Substitutions in a nanobody directed at a DUF86 domain-containing protein

The target is a DUF86 domain-containing protein from Candidatus Uhrbacteria.

Target sequence: MASKSDDLYIEHILEASDQIIHYVDGLDWQDFIQDRKTHDACIRQIEIIGEAAKRLSNNCTNAVDLPWKEITGTRDFLIHNYAEVDLRSLWTTIQEDIPVLKERLNNFLIGKTYL

Starting nanobody, numbered sequentially along the chain: EVQLVESGGGLVQAGESLRLSCAASGSISNIRAMGWYRQPPGKQREGVAAIFNSGVTVYAESVKGRFAISKANAKNTVYLQMNSLRPEDTAVYYCKVVTEAGDYWGQGTQVTVSS

Co-folded model of the target and the binder:
Amino acid sequence: MASKSDDLYIEHILEASDQIIHYVDGLDWQDFIQDRKTHDACIRQIEIIGEAAKRLSNNCTNAVDLPWKEITGTRDFLIHNYAEVDLRSLWTTIQEDIPVLKERLNNFLIGKTYL
Amino acid sequence: EVQLVESGGGLVQAGESLRLSCAASGSISNIRAMGWYRQPPGKQREGVAAIFNSGVTVYAESVKGRFAISKANAKNTVYLQMNSLRPEDTAVYYCKVVTEAGDYWGQGTQVTVSS
């Protein structure tokens, strides 16, 4: 059973996920690689996601089937060599991982309020 | 104490729309989230949609894309716009408000969708 604090951190993760989706709305890969402001904005949101995920209780992380270690380390994985950004990994994270994260946490929150 | 009044339920045909309202009154400071639950005939109560103070929304998979939750903060009112209604949406719909002090439930409003 997740704590009241867990709900707050999940809300932060969902809000950051929504921001990322908003930032890239309507962009294809060619648009994305040239949009440095969007890269920086998405990385900041990913950092927020990782920090909030670190603060989740074990009860919460055990109840939601997500790769929590990878989630908490995603920013560090994406940035190398004095803030050199791996754009392909960032794009993949945004297009494939963020929607799954959002879906799983959405389902957890809506199902939890039933109890 | 917080009192919740649901309205907007009724009998409609499949494919039609309804809009539910839930107005909170009383000692209503520090609302963290507002949402809708439903209890289909002979089944357990299930979460439908919730909106957090931040504006983050979550939805049950069965209603995603058809229902939309929103709020009017000045009126402490949450709404559920229900489009493309199906017989399976037939249920008593309950409003829930989550505050720092506790959770509160409305009395319920009947929604019946005929084929």

All structures and binding outcomes described here come from computation, and none has been measured.

The first step changes phenylalanine 52 to leucine and tyrosine 59 to phenylalanine, both in CDR2. Carrying these substitutions, the binder forms a far weaker predicted interaction than the starting design, which remains the working design. Phe52 originally rests against target Glu11 and Leu109, while the backbone of Tyr59 hydrogen-bonds to target Asn106. The variant cannot be placed reliably on the target. Leucine may cover less surface than the flat ring, but either change could be responsible.

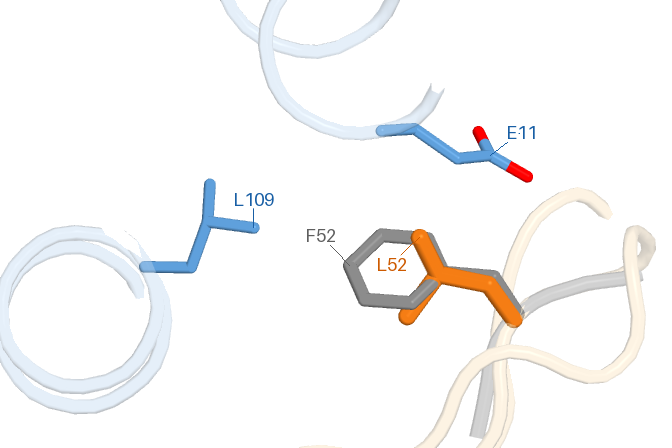
Phenylalanine 52 to leucine, overlaid on the earlier pose near target Glu11 and Leu109, with the old side chain gray, the new one orange and target residues blue. Throughout, dashed lines are the polar contacts of just the one model drawn; the discussion ignores those that don't recur across predictions.

The next step changes phenylalanine 52 to tyrosine and valine 56 to isoleucine. Per the model, the pair probably lowers affinity, and it is not kept. In the working design, Val56 of CDR2 lies against target Glu11, Leu14 and Glu15, near Phe52. No dependable binding arrangement emerges for the variant. Both substitutions add bulk, so crowding against this target helix is a possible cause.

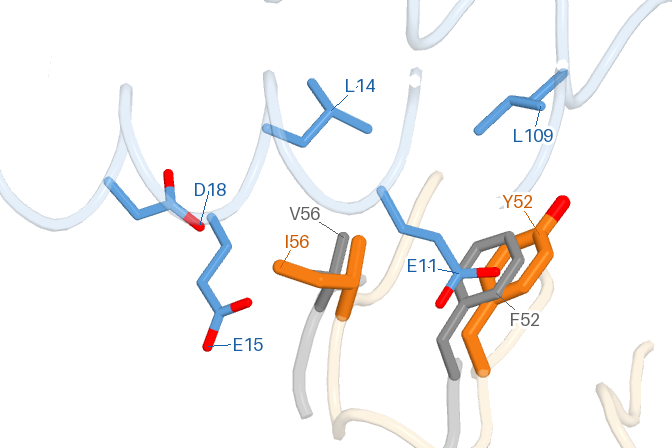
Valine 56 to isoleucine and phenylalanine 52 to tyrosine, with target Glu11, Leu14, Glu15, Asp18 and Leu109.

With asparagine 53 changed to glutamine and valine 58 to alanine, the target is predicted to be engaged less well than by the working design, which stands. Within CDR2, Asn53 only grazes target Glu11, whereas Val58 sits against target Asn106, Leu109 and Ile110. The variant's position is uncertain. Shortening valine would remove nonpolar surface from a largely hydrophobic patch, a plausible cost that is not tested separately.

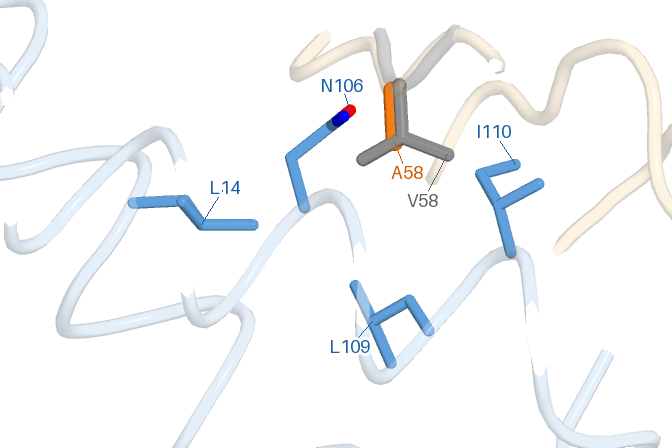
Valine 58 to alanine, with target Leu14, Asn106, Leu109 and Ile110.

With alanine 33 changed to lysine in CDR1 and valine 98 to aspartate in CDR3, the binder appears in the model to outbind the working design, and both substitutions are carried forward. Neither original residue has a lasting target contact. Lys33 now forms a salt bridge with target Asp7, while Asp98 still has no consistent partner. Elsewhere, binder Asp103 gains a salt bridge with target Lys4, binder Arg32 loses its bridge to Glu11, and Val58 leaves Ile110. The new charge pairs may outweigh these losses, although the credit cannot be divided between the substitutions.

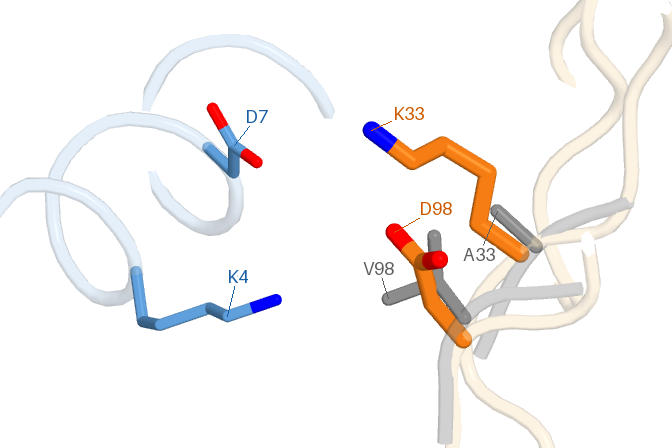
Alanine 33 to lysine and valine 98 to aspartate, with target Lys4 and Asp7.

Versus the new working design, a variant with alanine 50 changed to glycine and serine 54 to threonine is predicted to be the weaker binder, and it is set aside. Gly50 gives up the marginal contact that alanine makes with target Ile110. Thr54 preserves serine's hydrogen bond to target Glu11 and also presses against that residue. These small differences in CDR2 do not clearly explain the decline.

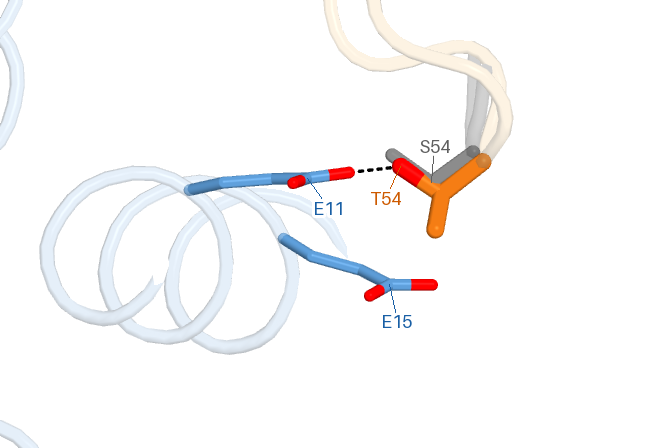
Serine 54 to threonine, with target Glu11 and Glu15.

Carrying arginine 32 to leucine and serine 54 to glutamine, the binder forms a weaker modelled interaction than the working design, so neither substitution is retained. Leu32 settles against target Lys4, which arginine only brushes. Gln54 lies against target Glu11 and hydrogen-bonds to it through the binder's backbone, but the side-chain bond made by serine is gone. A short hydroxyl-bearing residue may suit this carboxylate better than a long amide does.

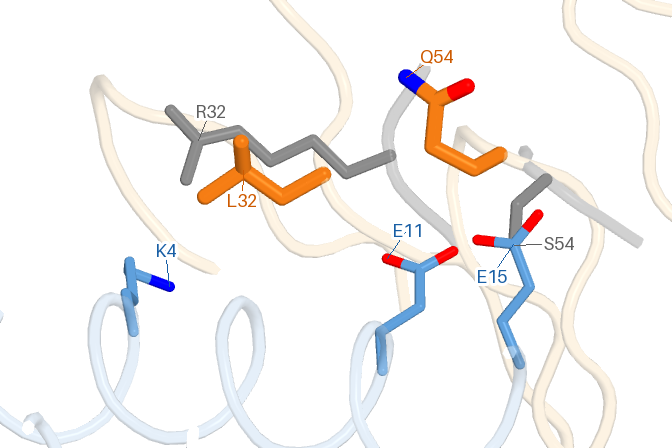
Serine 54 to glutamine and arginine 32 to leucine, with target Lys4, Glu11 and Glu15.

The following step changes only lysine 96, at the base of CDR3, to arginine. Per the model, this probably boosts affinity, and the variant becomes the working design. Lys96 hydrogen-bonds to the backbone of target Thr113 in the starting design but has no stable partner by this stage. Arg96 lies against Tyr114, in the loop at the target's C-terminus. The gain belongs to this substitution alone, and may reflect arginine's longer reach and a flat guanidinium group well suited to an aromatic neighbor.

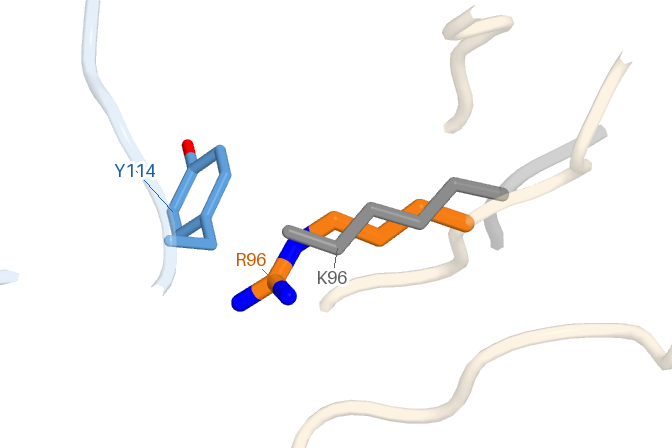
Lysine 96 to arginine, with target Tyr114.

With arginine 32 changed to lysine and glutamate 100 to proline, the target is predicted to be engaged about as well as by the working design, which is left unchanged. Arg32 at this point touches target Lys4, bringing two positive charges together, and Glu100 of CDR3 only skims the same residue. Neither replacement holds a target contact. The old interactions may contribute little, or relief of repulsion may offset their loss.

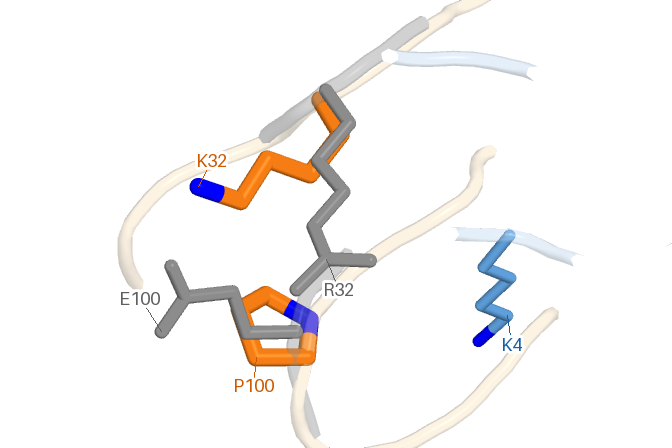
Arginine 32 to lysine and glutamate 100 to proline, with target Lys4.

With serine 54 changed to lysine and arginine 96 to alanine, the binder appears in the prediction to underperform the working design by a wide margin, and the pair is dropped. Ser54 hydrogen-bonds to target Glu11 through both backbone and side chain. Lys54 makes only glancing contact with Glu11 and Glu15, despite its complementary charge, and Ala96 does not reach target Tyr114. Weakening two separate parts of the interface at once probably accounts for the size of the loss.

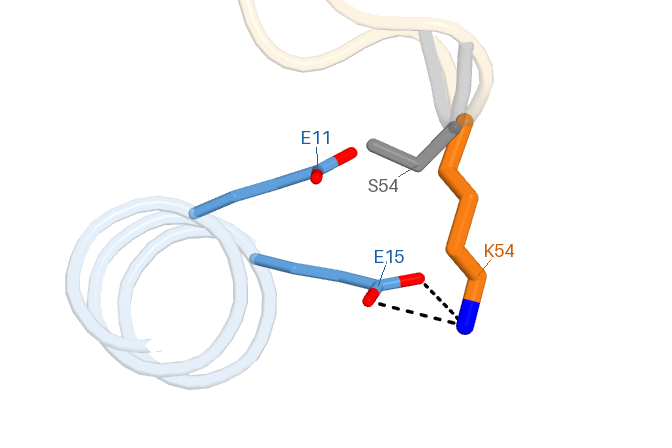
Serine 54 to lysine, with target Glu11 and Glu15.

Versus the working design, a variant with serine 54 changed to isoleucine and arginine 96 to glutamate is probably a much weaker binder in the model, and it is also discarded. Ile54 rests against target Glu11 and Glu15 without hydrogen-bonding to either, and Glu96 loses target Tyr114. Binder Lys33 also loses its salt bridge to Asp7 and a hydrogen bond to Tyr114, while framework Tyr37 parts from Tyr114. The disruption beyond the substituted sites suggests that these contacts support one another.

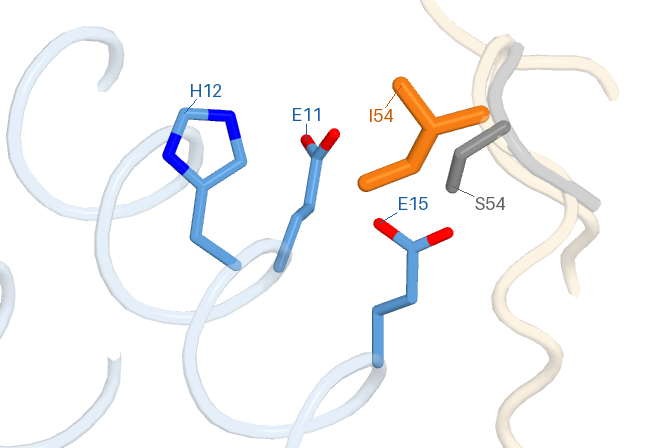
Serine 54 to isoleucine, with target Glu11, His12 and Glu15.

Carrying lysine 33 to valine and valine 58 to threonine, the binder forms a far weaker predicted interaction than the working design, which is retained. Before the change, Lys33 links target Asp7 and Tyr114, and Val58 touches target Asn106. The model finds no convincing placement for the variant. Valine cannot supply lysine's charge or side-chain hydrogen bonding, and threonine brings a hydroxyl toward a fairly nonpolar surface, so both may contribute.

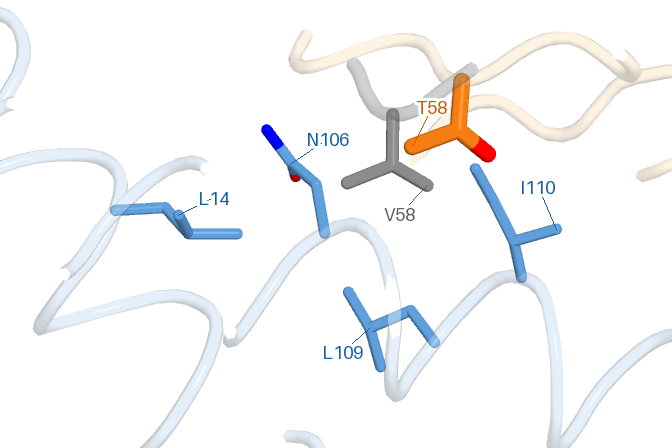
Valine 58 to threonine, with target Leu14, Asn106, Leu109 and Ile110.

Another step changes phenylalanine 52 to lysine and tyrosine 59 to serine. Per the model, these substitutions probably lower affinity sharply, and they are not adopted. Phe52 now spans target Asp7, Glu11 and Leu109, and Tyr59 retains its backbone bond to target Asn106. How the variant would bind is unresolved. Although lysine complements the nearby acids, its flexible chain may be a poor replacement for a ring that also covers a leucine.

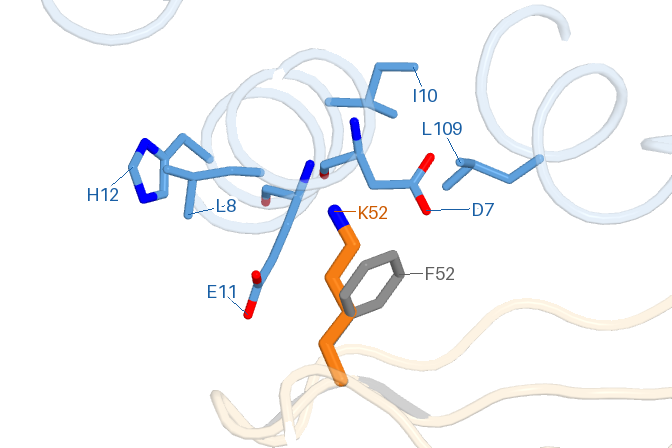
Phenylalanine 52 to lysine, overlaid on the earlier pose, with target Asp7, Leu8, Ile10, Glu11, His12 and Leu109.

With valine 56 changed to leucine and threonine 99 to serine, the target is predicted to be engaged far worse than by the working design, which stays in place. Leu56 meets target Glu11, Leu14 and Glu15, just as valine does. In CDR3, Ser99 adds a backbone hydrogen bond to target Lys4, where threonine has no persistent contact. Binder Ser54 also gains a hydrogen bond to Glu15, and framework Trp105 reaches target Leu115. These contacts do not explain the outcome, and they show that added contacts need not improve a prediction.

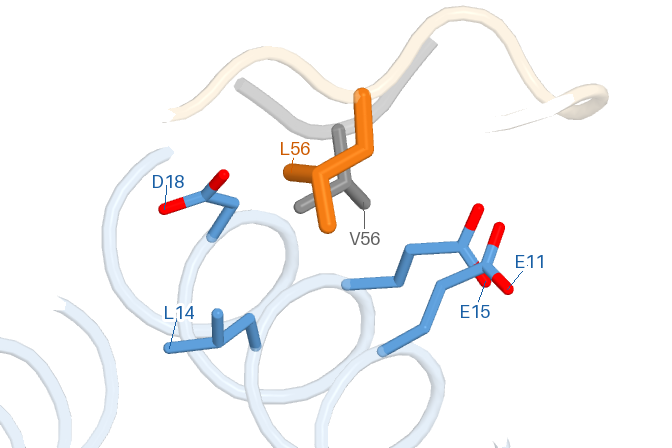
Valine 56 to leucine, with target Glu11, Leu14, Glu15 and Asp18.

With arginine 32 changed to methionine and tyrosine 59 to valine, the binder appears in the model to outbind the working design, and both substitutions are carried forward. Met32 keeps the contact with target Lys4 without placing a positive charge beside it. Val59 preserves the backbone hydrogen bond to target Asn106, which evidently does not require an aromatic side chain, and neighboring binder Ala60 now rests on target Ile110. Reduced repulsion and a closer fit could both help, but their effects are not separated.

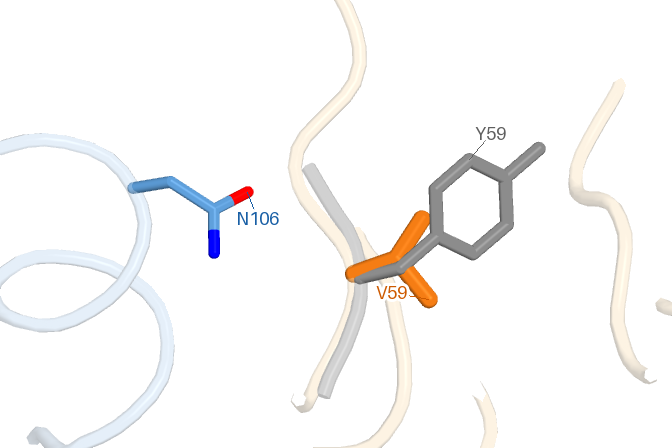
Tyrosine 59 to valine, with target Asn106.

Versus this working design, a variant with methionine 32 changed to lysine and phenylalanine 52 to glutamine is predicted to be much the weaker binder, and it is not kept. The substitutions replace the residues lying on target Lys4 and on Asp7, Glu11 and Leu109, respectively, and leave no well-defined binding arrangement. Lys32 restores a positive charge near Lys4, but it was tolerated alongside Pro100 earlier, so loss of the ring is the likelier main cause.

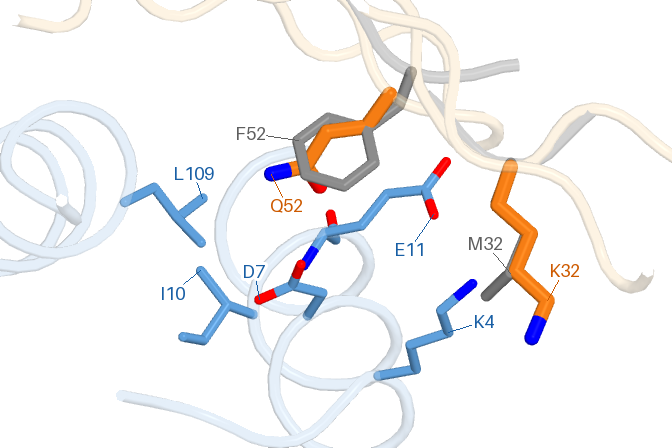
Phenylalanine 52 to glutamine and methionine 32 to lysine, overlaid on the earlier pose, with target Lys4, Asp7, Ile10, Glu11 and Leu109.

Carrying asparagine 30 to glycine in CDR1, the binder forms a predicted interaction that roughly matches that of the working design, which therefore keeps Asn30. Neither residue maintains contact with the target, consistent with a position outside the interface.

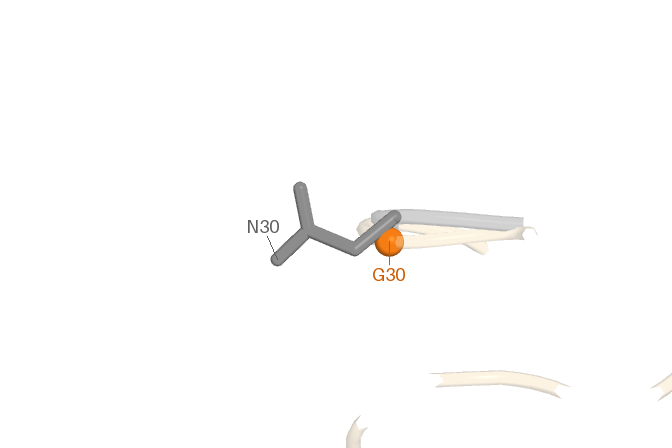
Asparagine 30 to glycine, with no target residue near enough to be drawn.

The best design overall is this last working design, which combines Met32, Lys33, Val59, Arg96 and Asp98. Its modelled interface is well defined, and it is predicted to bind far better than the starting nanobody.

Final sequence: EVQLVESGGGLVQAGESLRLSCAASGSISNIMKMGWYRQPPGKQREGVAAIFNSGVTVVAESVKGRFAISKANAKNTVYLQMNSLRPEDTAVYYCRVDTEAGDYWGQGTQVTVSS

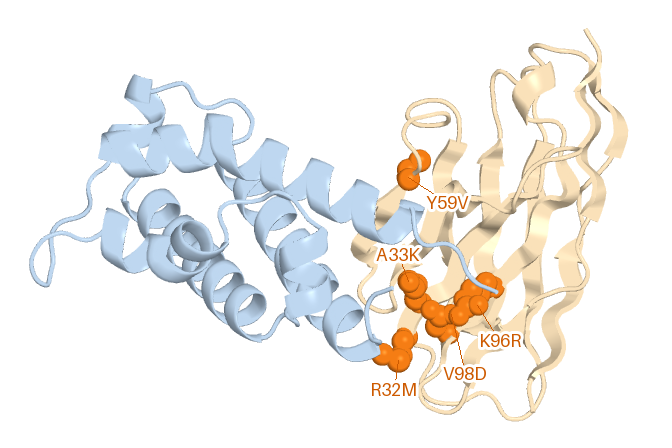
The whole final complex, with the target pale blue, the binder pale orange and side chains that differ from the start as orange spheres.

The predictions favor a binder that pairs charges with the target's N-terminal helix and fits closely against the adjacent helical surface and C-terminal loop. In CDR2, they favor phenylalanine at 52 over target Asp7, Glu11 and Leu109, and serine at 54 to hydrogen-bond with Glu11. Compact valines at binder positions 56 and 58 cover the surfaces around target Leu14 and Leu109. Binder position 59 holds target Asn106 through its backbone and accepts valine, with Ala60 against target Ile110.

Outside CDR2, the favored arrangement sets binder Lys33 opposite target Asp7, and binder Asp103, the uncharged Met32 and the backbone of Thr99 against target Lys4. Arginine at binder position 96, the only improvement shown in isolation, joins framework Tyr37 and Trp105 around target Tyr114. Like charges remain close between binder Glu61 and target Glu103, and between binder Asp98 and target Asp7, and the effect of removing them from this design is untested.

The predictions disfavor variants that replace Phe52, enlarge Ser54 or Val56, make Val58 smaller or more polar, or remove the positive side chains at 33 and 96, although each of these cautions rests on paired substitutions. Placing a lysine near the target's acidic residues is not enough in itself, and the favored designs keep the ring at 52 and the small hydrogen-bonding residue at 54.